# Nanobody variants against a BrnT family toxin

Target, a BrnT family toxin: MDFDWALFQGQGVTVEEVSESFEDPFCIRLLPDRGAIAEHSRYFCLGMTLRGKGVFSVYSTNGKQVKVLAARTMAEEETFFYNRKAREYL

Starting nanobody, numbered sequentially rather than by an antibody scheme: QLQLVESGGGLVQAGGSLRLSCTASGHALGMGWFRQGPGKEREFVAYIITGFMLTYYADSVKGRFTISRDNAKNTLYLQMNSLKSEDTAVYYCAANTLENVQPYVWGKGTRVTVSS

This is the structural model for those sequences.
Amino acid sequence: MDFDWALFQGQGVTVEEVSESFEDPFCIRLLPDRGAIAEHSRYFCLGMTLRGKGVFSVYSTNGKQVKVLAARTMAEEETFFYNRKAREYL
Amino acid sequence: QLQLVESGGGLVQAGGSLRLSCTASGHALGMGWFRQGPGKEREFVAYIITGFMLTYYADSVKGRFTISRDNAKNTLYLQMNSLKSEDTAVYYCAANTLENVQPYVWGKGTRVTVSS
Repeated sequence: MDFDWALFQGQGVTVEEVSESFEDPFCIRLLPDRGAIAEHSRYFCLGMTLRGKGVFSVYSTNGKQVKVLAARTMAEEETFFYNRKAREYL
Repeated sequence: QLQLVESGGGLVQAGGSLRLSCTASGHALGMGWFRQGPGKEREFVAYIITGFMLTYYADSVKGRFTISRDNAKNTLYLQMNSLKSEDTAVYYCAANTLENVQPYVWGKGTRVTVSS
């Protein structure tokens, strides 16, 4: 996956951890509401690192490159949602 | 279901200030404000992503309005300064949730009237 880190601001997560979370086979990519803030479309990614650290990321993309704007560890509610969805696909 | 309750609307003279609040009953991925003026379509005002200082504003409010969030209280704020008659509208809180990223969950709105 091709990343652009120029604007990235991480909170308790590294570039390597964010990269791992995007390549998680169970990652959840949440699409924006295009009608609400169309000119500021932002996507969300919930994914796990190889060591099991949950990461929540905000990104944009042009289809070739992923521009990661911000990332942090998952909130408790986000971890619960991730685990539930992962279980549904196993 | 996530519920959003707005408050802080009222009557204010042009050039004045108001602060709107919106309390959420649960976790939101992001929250924002929209408004609908008399005879107009609902329009975007401001948006903030939960847990970050990533904020977005409509051009018509930049420099006058500030969106913020108190994560501990699960409460969204809109500080509105230098109010104009064009800012008269019903202001709606909106949120994206884990279960329903699209469409927004909406509050019932709070009325702001700016008099000359």

All structures and binding changes described here were computed, not measured.

## The strand face around target F44

The first design combined I49L and P103L. Binder I49 lay against target F44 and V58, while P103 only grazed target D33. The mutant was classified as neutral for predicted affinity, so the starting design remained the reference, the best design so far. L49 kept both partners and L103 had no stable contact, suggesting that either aliphatic isomer suited this hydrophobic patch about equally.

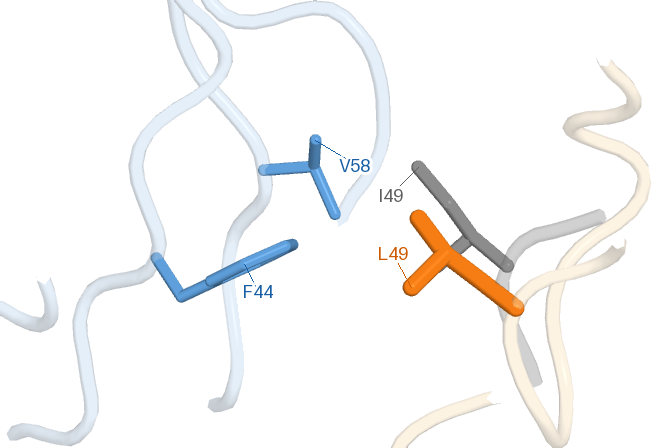
I49L beside target F44 and V58, with the old side chain gray, the new one orange and target residues blue. The close-ups each come from a single predicted structure, whose polar contacts are dashed; the discussion ignores those that don't recur across predictions.

L29I and N96E changed a leucine resting on target F44 and F56 and an asparagine that brushed target D33. The substitutions enhanced predicted affinity, and this design became the reference. I29 kept the same partners, while E96 met target F44 and formed a salt bridge with target R42. Those additions made glutamate the likelier contributor, though this comparison did not separate the mutations.

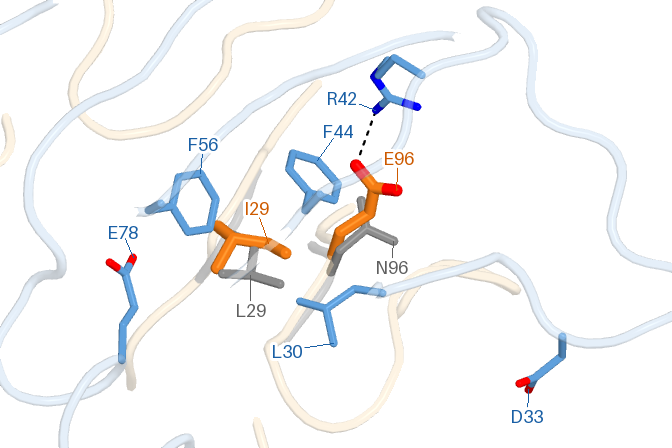
L29I and N96E among target D33, R42, F44 and F56.

I49Y replaced an isoleucine that now touched only target F44. Modelled binding was better than that of the reference, and the mutation was carried forward. Y49 spanned target R42, F44 and V58, although binder E96 lost its salt bridge. The broad ring probably covered both the hydrophobic patch and the neighbouring arginine better than isoleucine could.

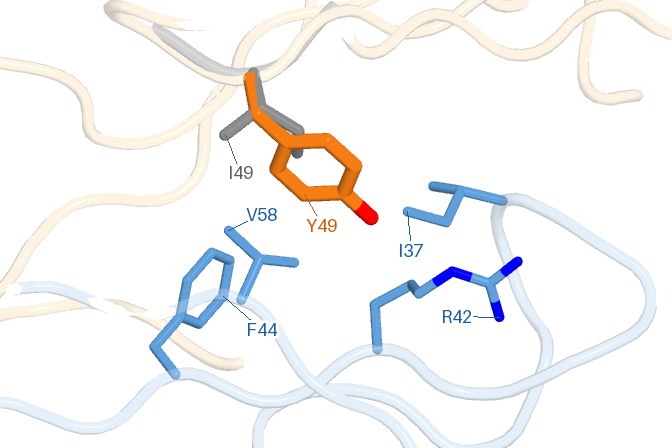
I49Y with target I37, R42, F44 and V58.

I29V and Y49I shrank the side chain against target F44 and F56 and removed the ring across target R42, F44 and V58. Judged against the reference, the variant's predicted hold was looser, and it was set aside. V29 kept its partners, but I49 reached only target F44, consistent with the earlier advantage of tyrosine.

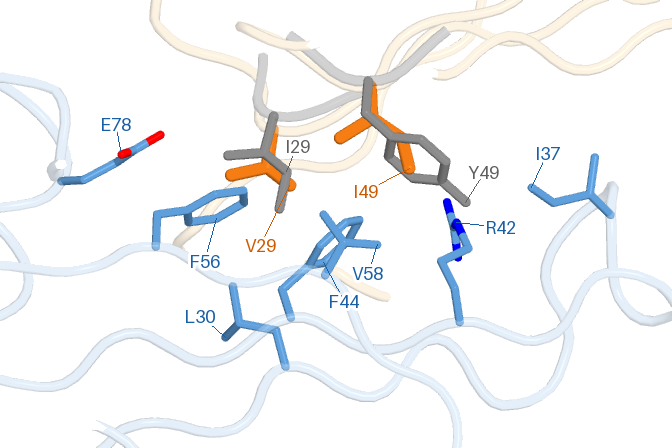
Y49I and I29V near target R42, F44, F56 and V58.

F52N and Y56A altered two binder aromatics. F52 nestled among target F56, V58, A70, A71 and R72, while Y56 leaned on target R42 and hydrogen-bonded to it. The pair was predicted to make a far looser binder and was dropped. Neither replacement held a steady contact, and binder T50 lost its backbone hydrogen bond to target R72. Emptying the phenylalanine's site was a plausible cause, though not an isolated one.

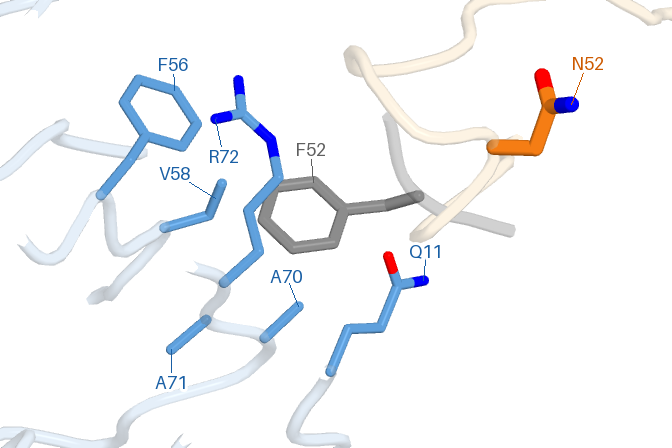
F52N with target F56, V58, A70, A71 and R72.

## The target's helix and flanking loop

E99F and Y104W came next. Binder E99 touched target F81 and formed a salt bridge with target R84, and Y104 lay on target loop residues A36 and I37. The variant was annotated as lowering predicted affinity and was not kept. F99 contacted target E77 and F81 without the salt bridge, while W104 sat on target D33 and A36. The added aromatic surface may not have repaid the lost charge pair.

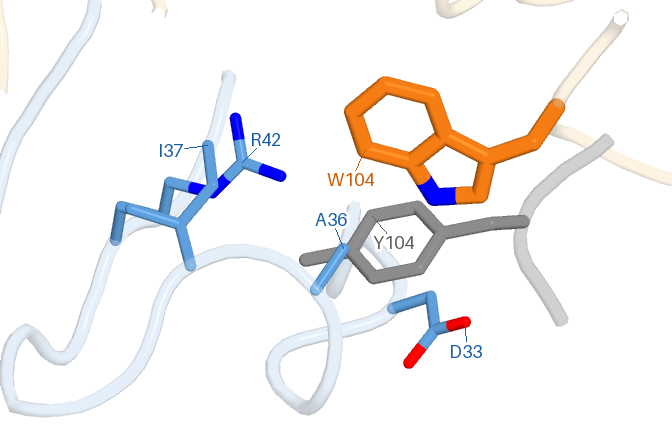
Y104W beside target D33, A36, I37 and R42.

## The binder segment between target R72 and R42

T50Q and G51Y changed residues that made backbone hydrogen bonds to target R72 and Q11, respectively. The mutant was classed as reducing computed affinity, and the reference stood. Both bonds survived, and Y51 added contacts with target R72 and A75, so the contacts did not explain the result. Glycine may have allowed a loop shape that larger residues strained.

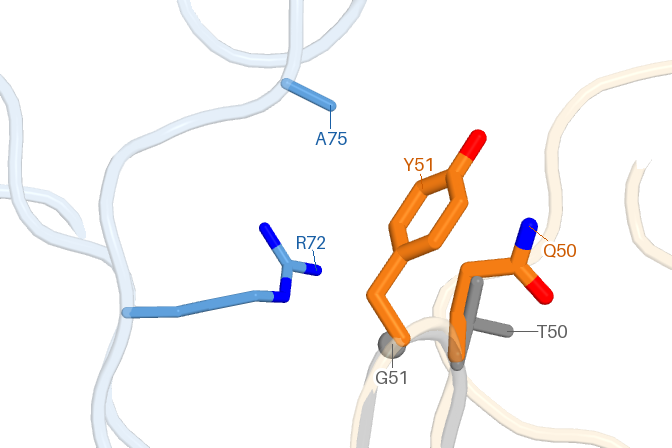
G51Y and T50Q near target R72 and A75.

G51K and F52L replaced the glycine bonded to target Q11 and the phenylalanine seated among target F56, V58 and A70 to R72. The substitutions sharply reduced predicted affinity and were discarded. K51 kept the backbone bond and touched target R72, L52 fell short of target V58, and binder Y49 lost target R42. Poorer filling by leucine, adjacent positive charges or the loss of glycine could each have contributed.

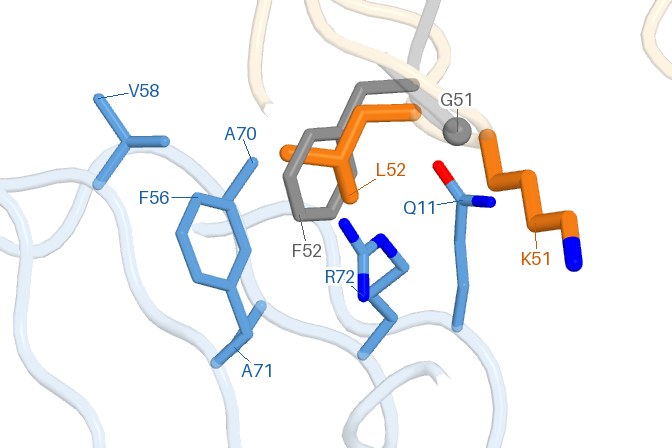
F52L and G51K with target Q11, F56, V58 and R72.

A28T and Y56F changed an alanine with no stable target contact and the tyrosine that touched and hydrogen-bonded to target R42. Predicted binding was better than that of the reference, which this design replaced. T28 made no steady contact, and binder F56 still rested on target R42, suggesting that the hydroxyl was dispensable. Elsewhere, binder F34 gained target E39, V101 gained target L31, and Q102 formed a backbone-to-backbone hydrogen bond with target D33. The benefit may have come from this resettling, although contacts with target A36 and I37 were lost.

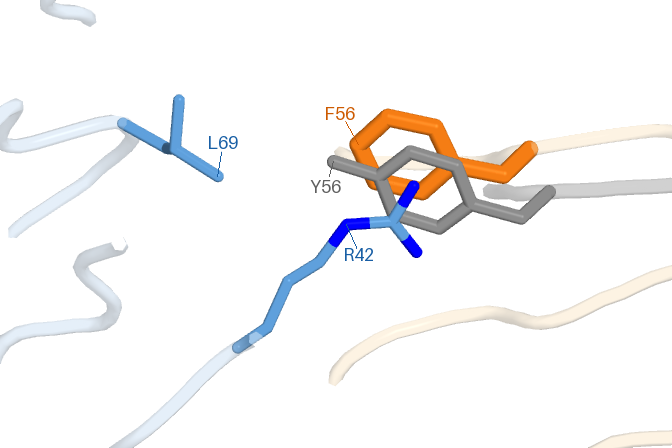
Y56F beside target R42 and L69.

Y49Q and G51L replaced the ring across target R42, F44 and V58 and the glycine bonded to target Q11. Against the reference, the variant's computed hold was far looser, and it was rejected. No reliable bound arrangement emerged, so new contacts could not be assigned. Lost aromatic packing and a constrained loop were both possible causes.

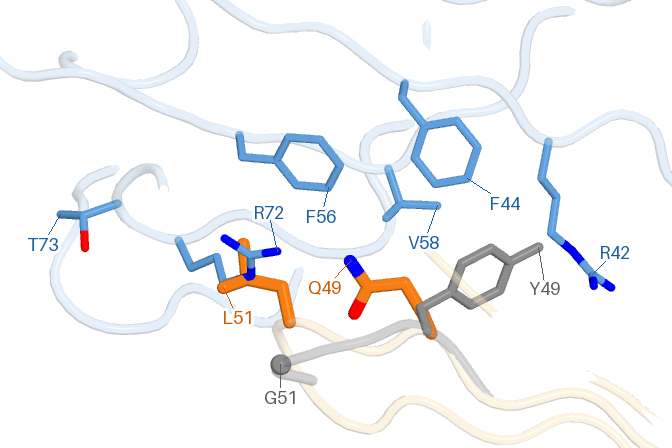
Y49Q and G51L laid onto the reference pose, near target R42, F44, V58 and R72.

## The binder's third loop at target F81 and F44

L98I changed a leucine lying against target L46, E78 and F81. The mutation was expected to make a looser binder, so leucine stayed. I98 retained target L46 and F81 but lost E78, and binder Y104 lost its hydrogen bond to target H40. As the isomers are equal in size, branching closer to the backbone probably fitted less well.

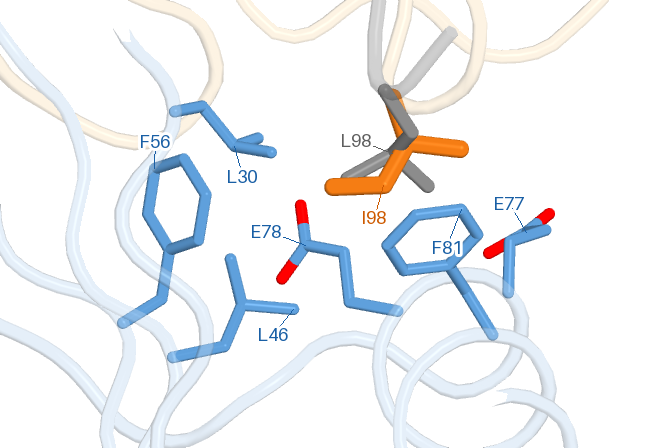
L98I among target L46, E77, E78 and F81.

E96N restored the starting residue where glutamate touched target F44. The variant was annotated as greatly lowering predicted affinity, and E96 was retained. N96 had no stable contact, binder F34 lost target E39, and Q102 lost its backbone bond with target D33. Glutamate thus mattered even without a salt bridge in the reference, perhaps through packing or longer-range attraction to target R42.

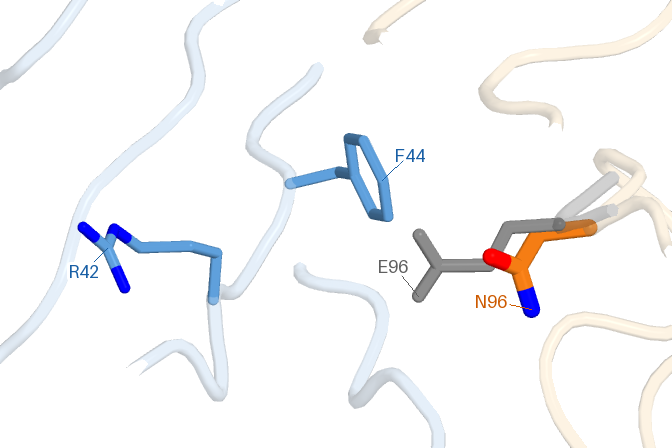
E96N with target R42 and F44.

## The target loop around D33 and the adjoining strands

T50W and P103M changed the threonine with a backbone bond to target R72 and a proline that now rested on target D33 and A36. The mutant was classified as strongly reducing modelled affinity and was not adopted. W50 kept the bond and added packing against target R72 and A75. M103 had no steady contact, however, and binder Q102 lost its bond with target D33. Proline's rigidity may have supported the loop contacts in this reference, although its replacement had been tolerated in the starting design.

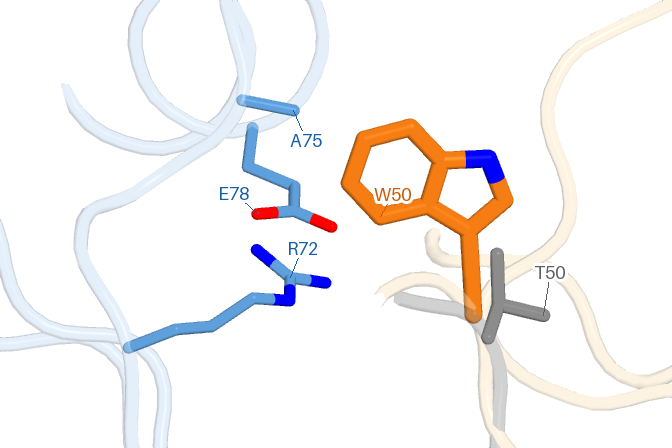
T50W near target R72, A75 and E78.

T50W was then paired with V101L, again changing the residue bonded to target R72, along with a valine against target L30, L31 and F44. These substitutions greatly reduced predicted affinity, leaving the reference unchanged. W50 behaved as before, while L101 made no lasting contact and binder Q102 lost its bonds to target D33 and E39. Leucine may have displaced the loop, but tryptophan was common to both designs and could also have been costly.

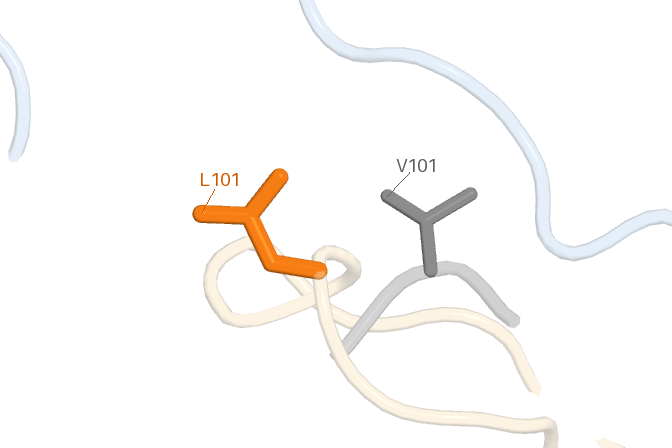
V101L with the old binder laid onto the new pose and no target residue close enough to draw.

Y49H and P103M replaced the tyrosine on target R42, F44 and V58 and the proline on target D33 and A36. Computed binding was worse than that of the reference, and neither mutation was kept. H49 held the same partners, but M103 only skimmed target R34, and binder V101 lost target F44. Either the smaller, more polar ring or the missing proline could have been responsible.

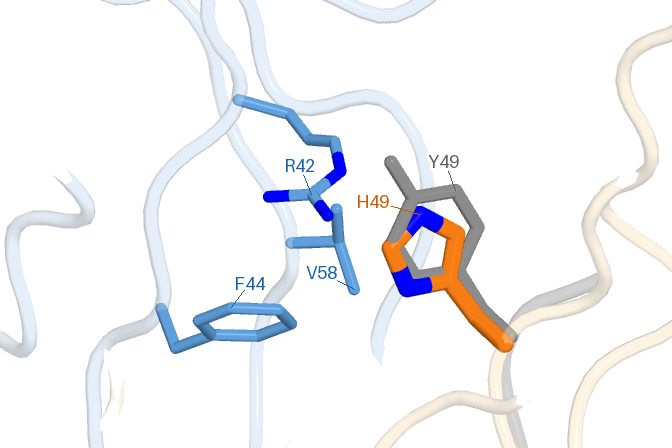
Y49H with target R42, F44 and V58.

## The hydrophobic sites at target V58 and L46

F52M and L98K changed the phenylalanine among target F56, V58 and A70 to R72, and the leucine against target L46, E78 and F81. Together they were predicted to make a far looser binder and were dropped. The variant could not be placed reliably on the target, leaving its contacts unknown. Losing a flat ring and bringing a charge into a largely nonpolar site were plausible, unseparated causes.

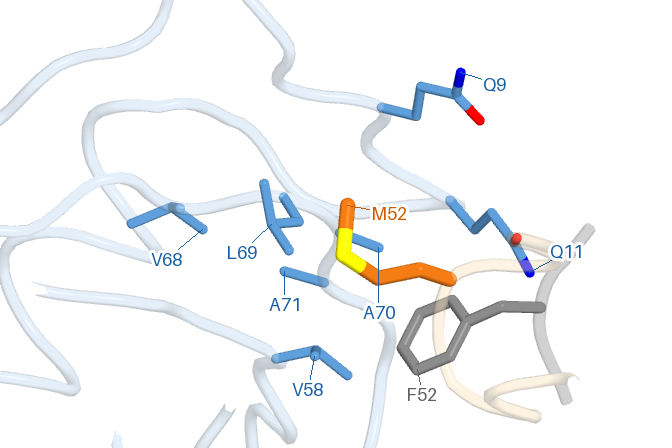
F52M laid onto the reference pose, near target Q11, V58, A70 and A71.

## The whole interface

The best design overall carried A28T, L29I, I49Y, Y56F and N96E. Its predicted binding was far better than that of the start, and its interface was modelled with confidence.

Final sequence: QLQLVESGGGLVQAGGSLRLSCTASGHTIGMGWFRQGPGKEREFVAYIYTGFMLTFYADSVKGRFTISRDNAKNTLYLQMNSLKSEDTAVYYCAAETLENVQPYVWGKGTRVTVSS

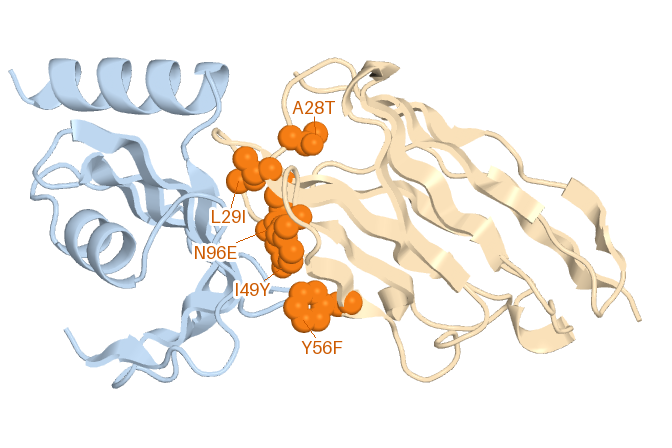
The final complex, with the target pale blue, the binder pale orange and side chains that differ from the start as orange spheres.

The predictions favored hydrophobic cover of the target's strands, with an aliphatic residue at binder position 29, tyrosine at 49, phenylalanine at 52 and a ring at 56 that needed no hydroxyl. Single mutations supported Y49 over isoleucine, E96 over asparagine and L98 over isoleucine. The other preferences came from paired mutations and were less certain.

Around that core, the favored binder kept E99 for its charge pair with target R84, small residues at 50 and 51, and V101 and P103 flanking Q102, which hydrogen-bonded to the target's loop backbone. The predictions argued against designs that added bulk at 50 or 51, removed the ring at 49 or 52, put a charge at 98, or disturbed 101 and 103 once both were seated against the target.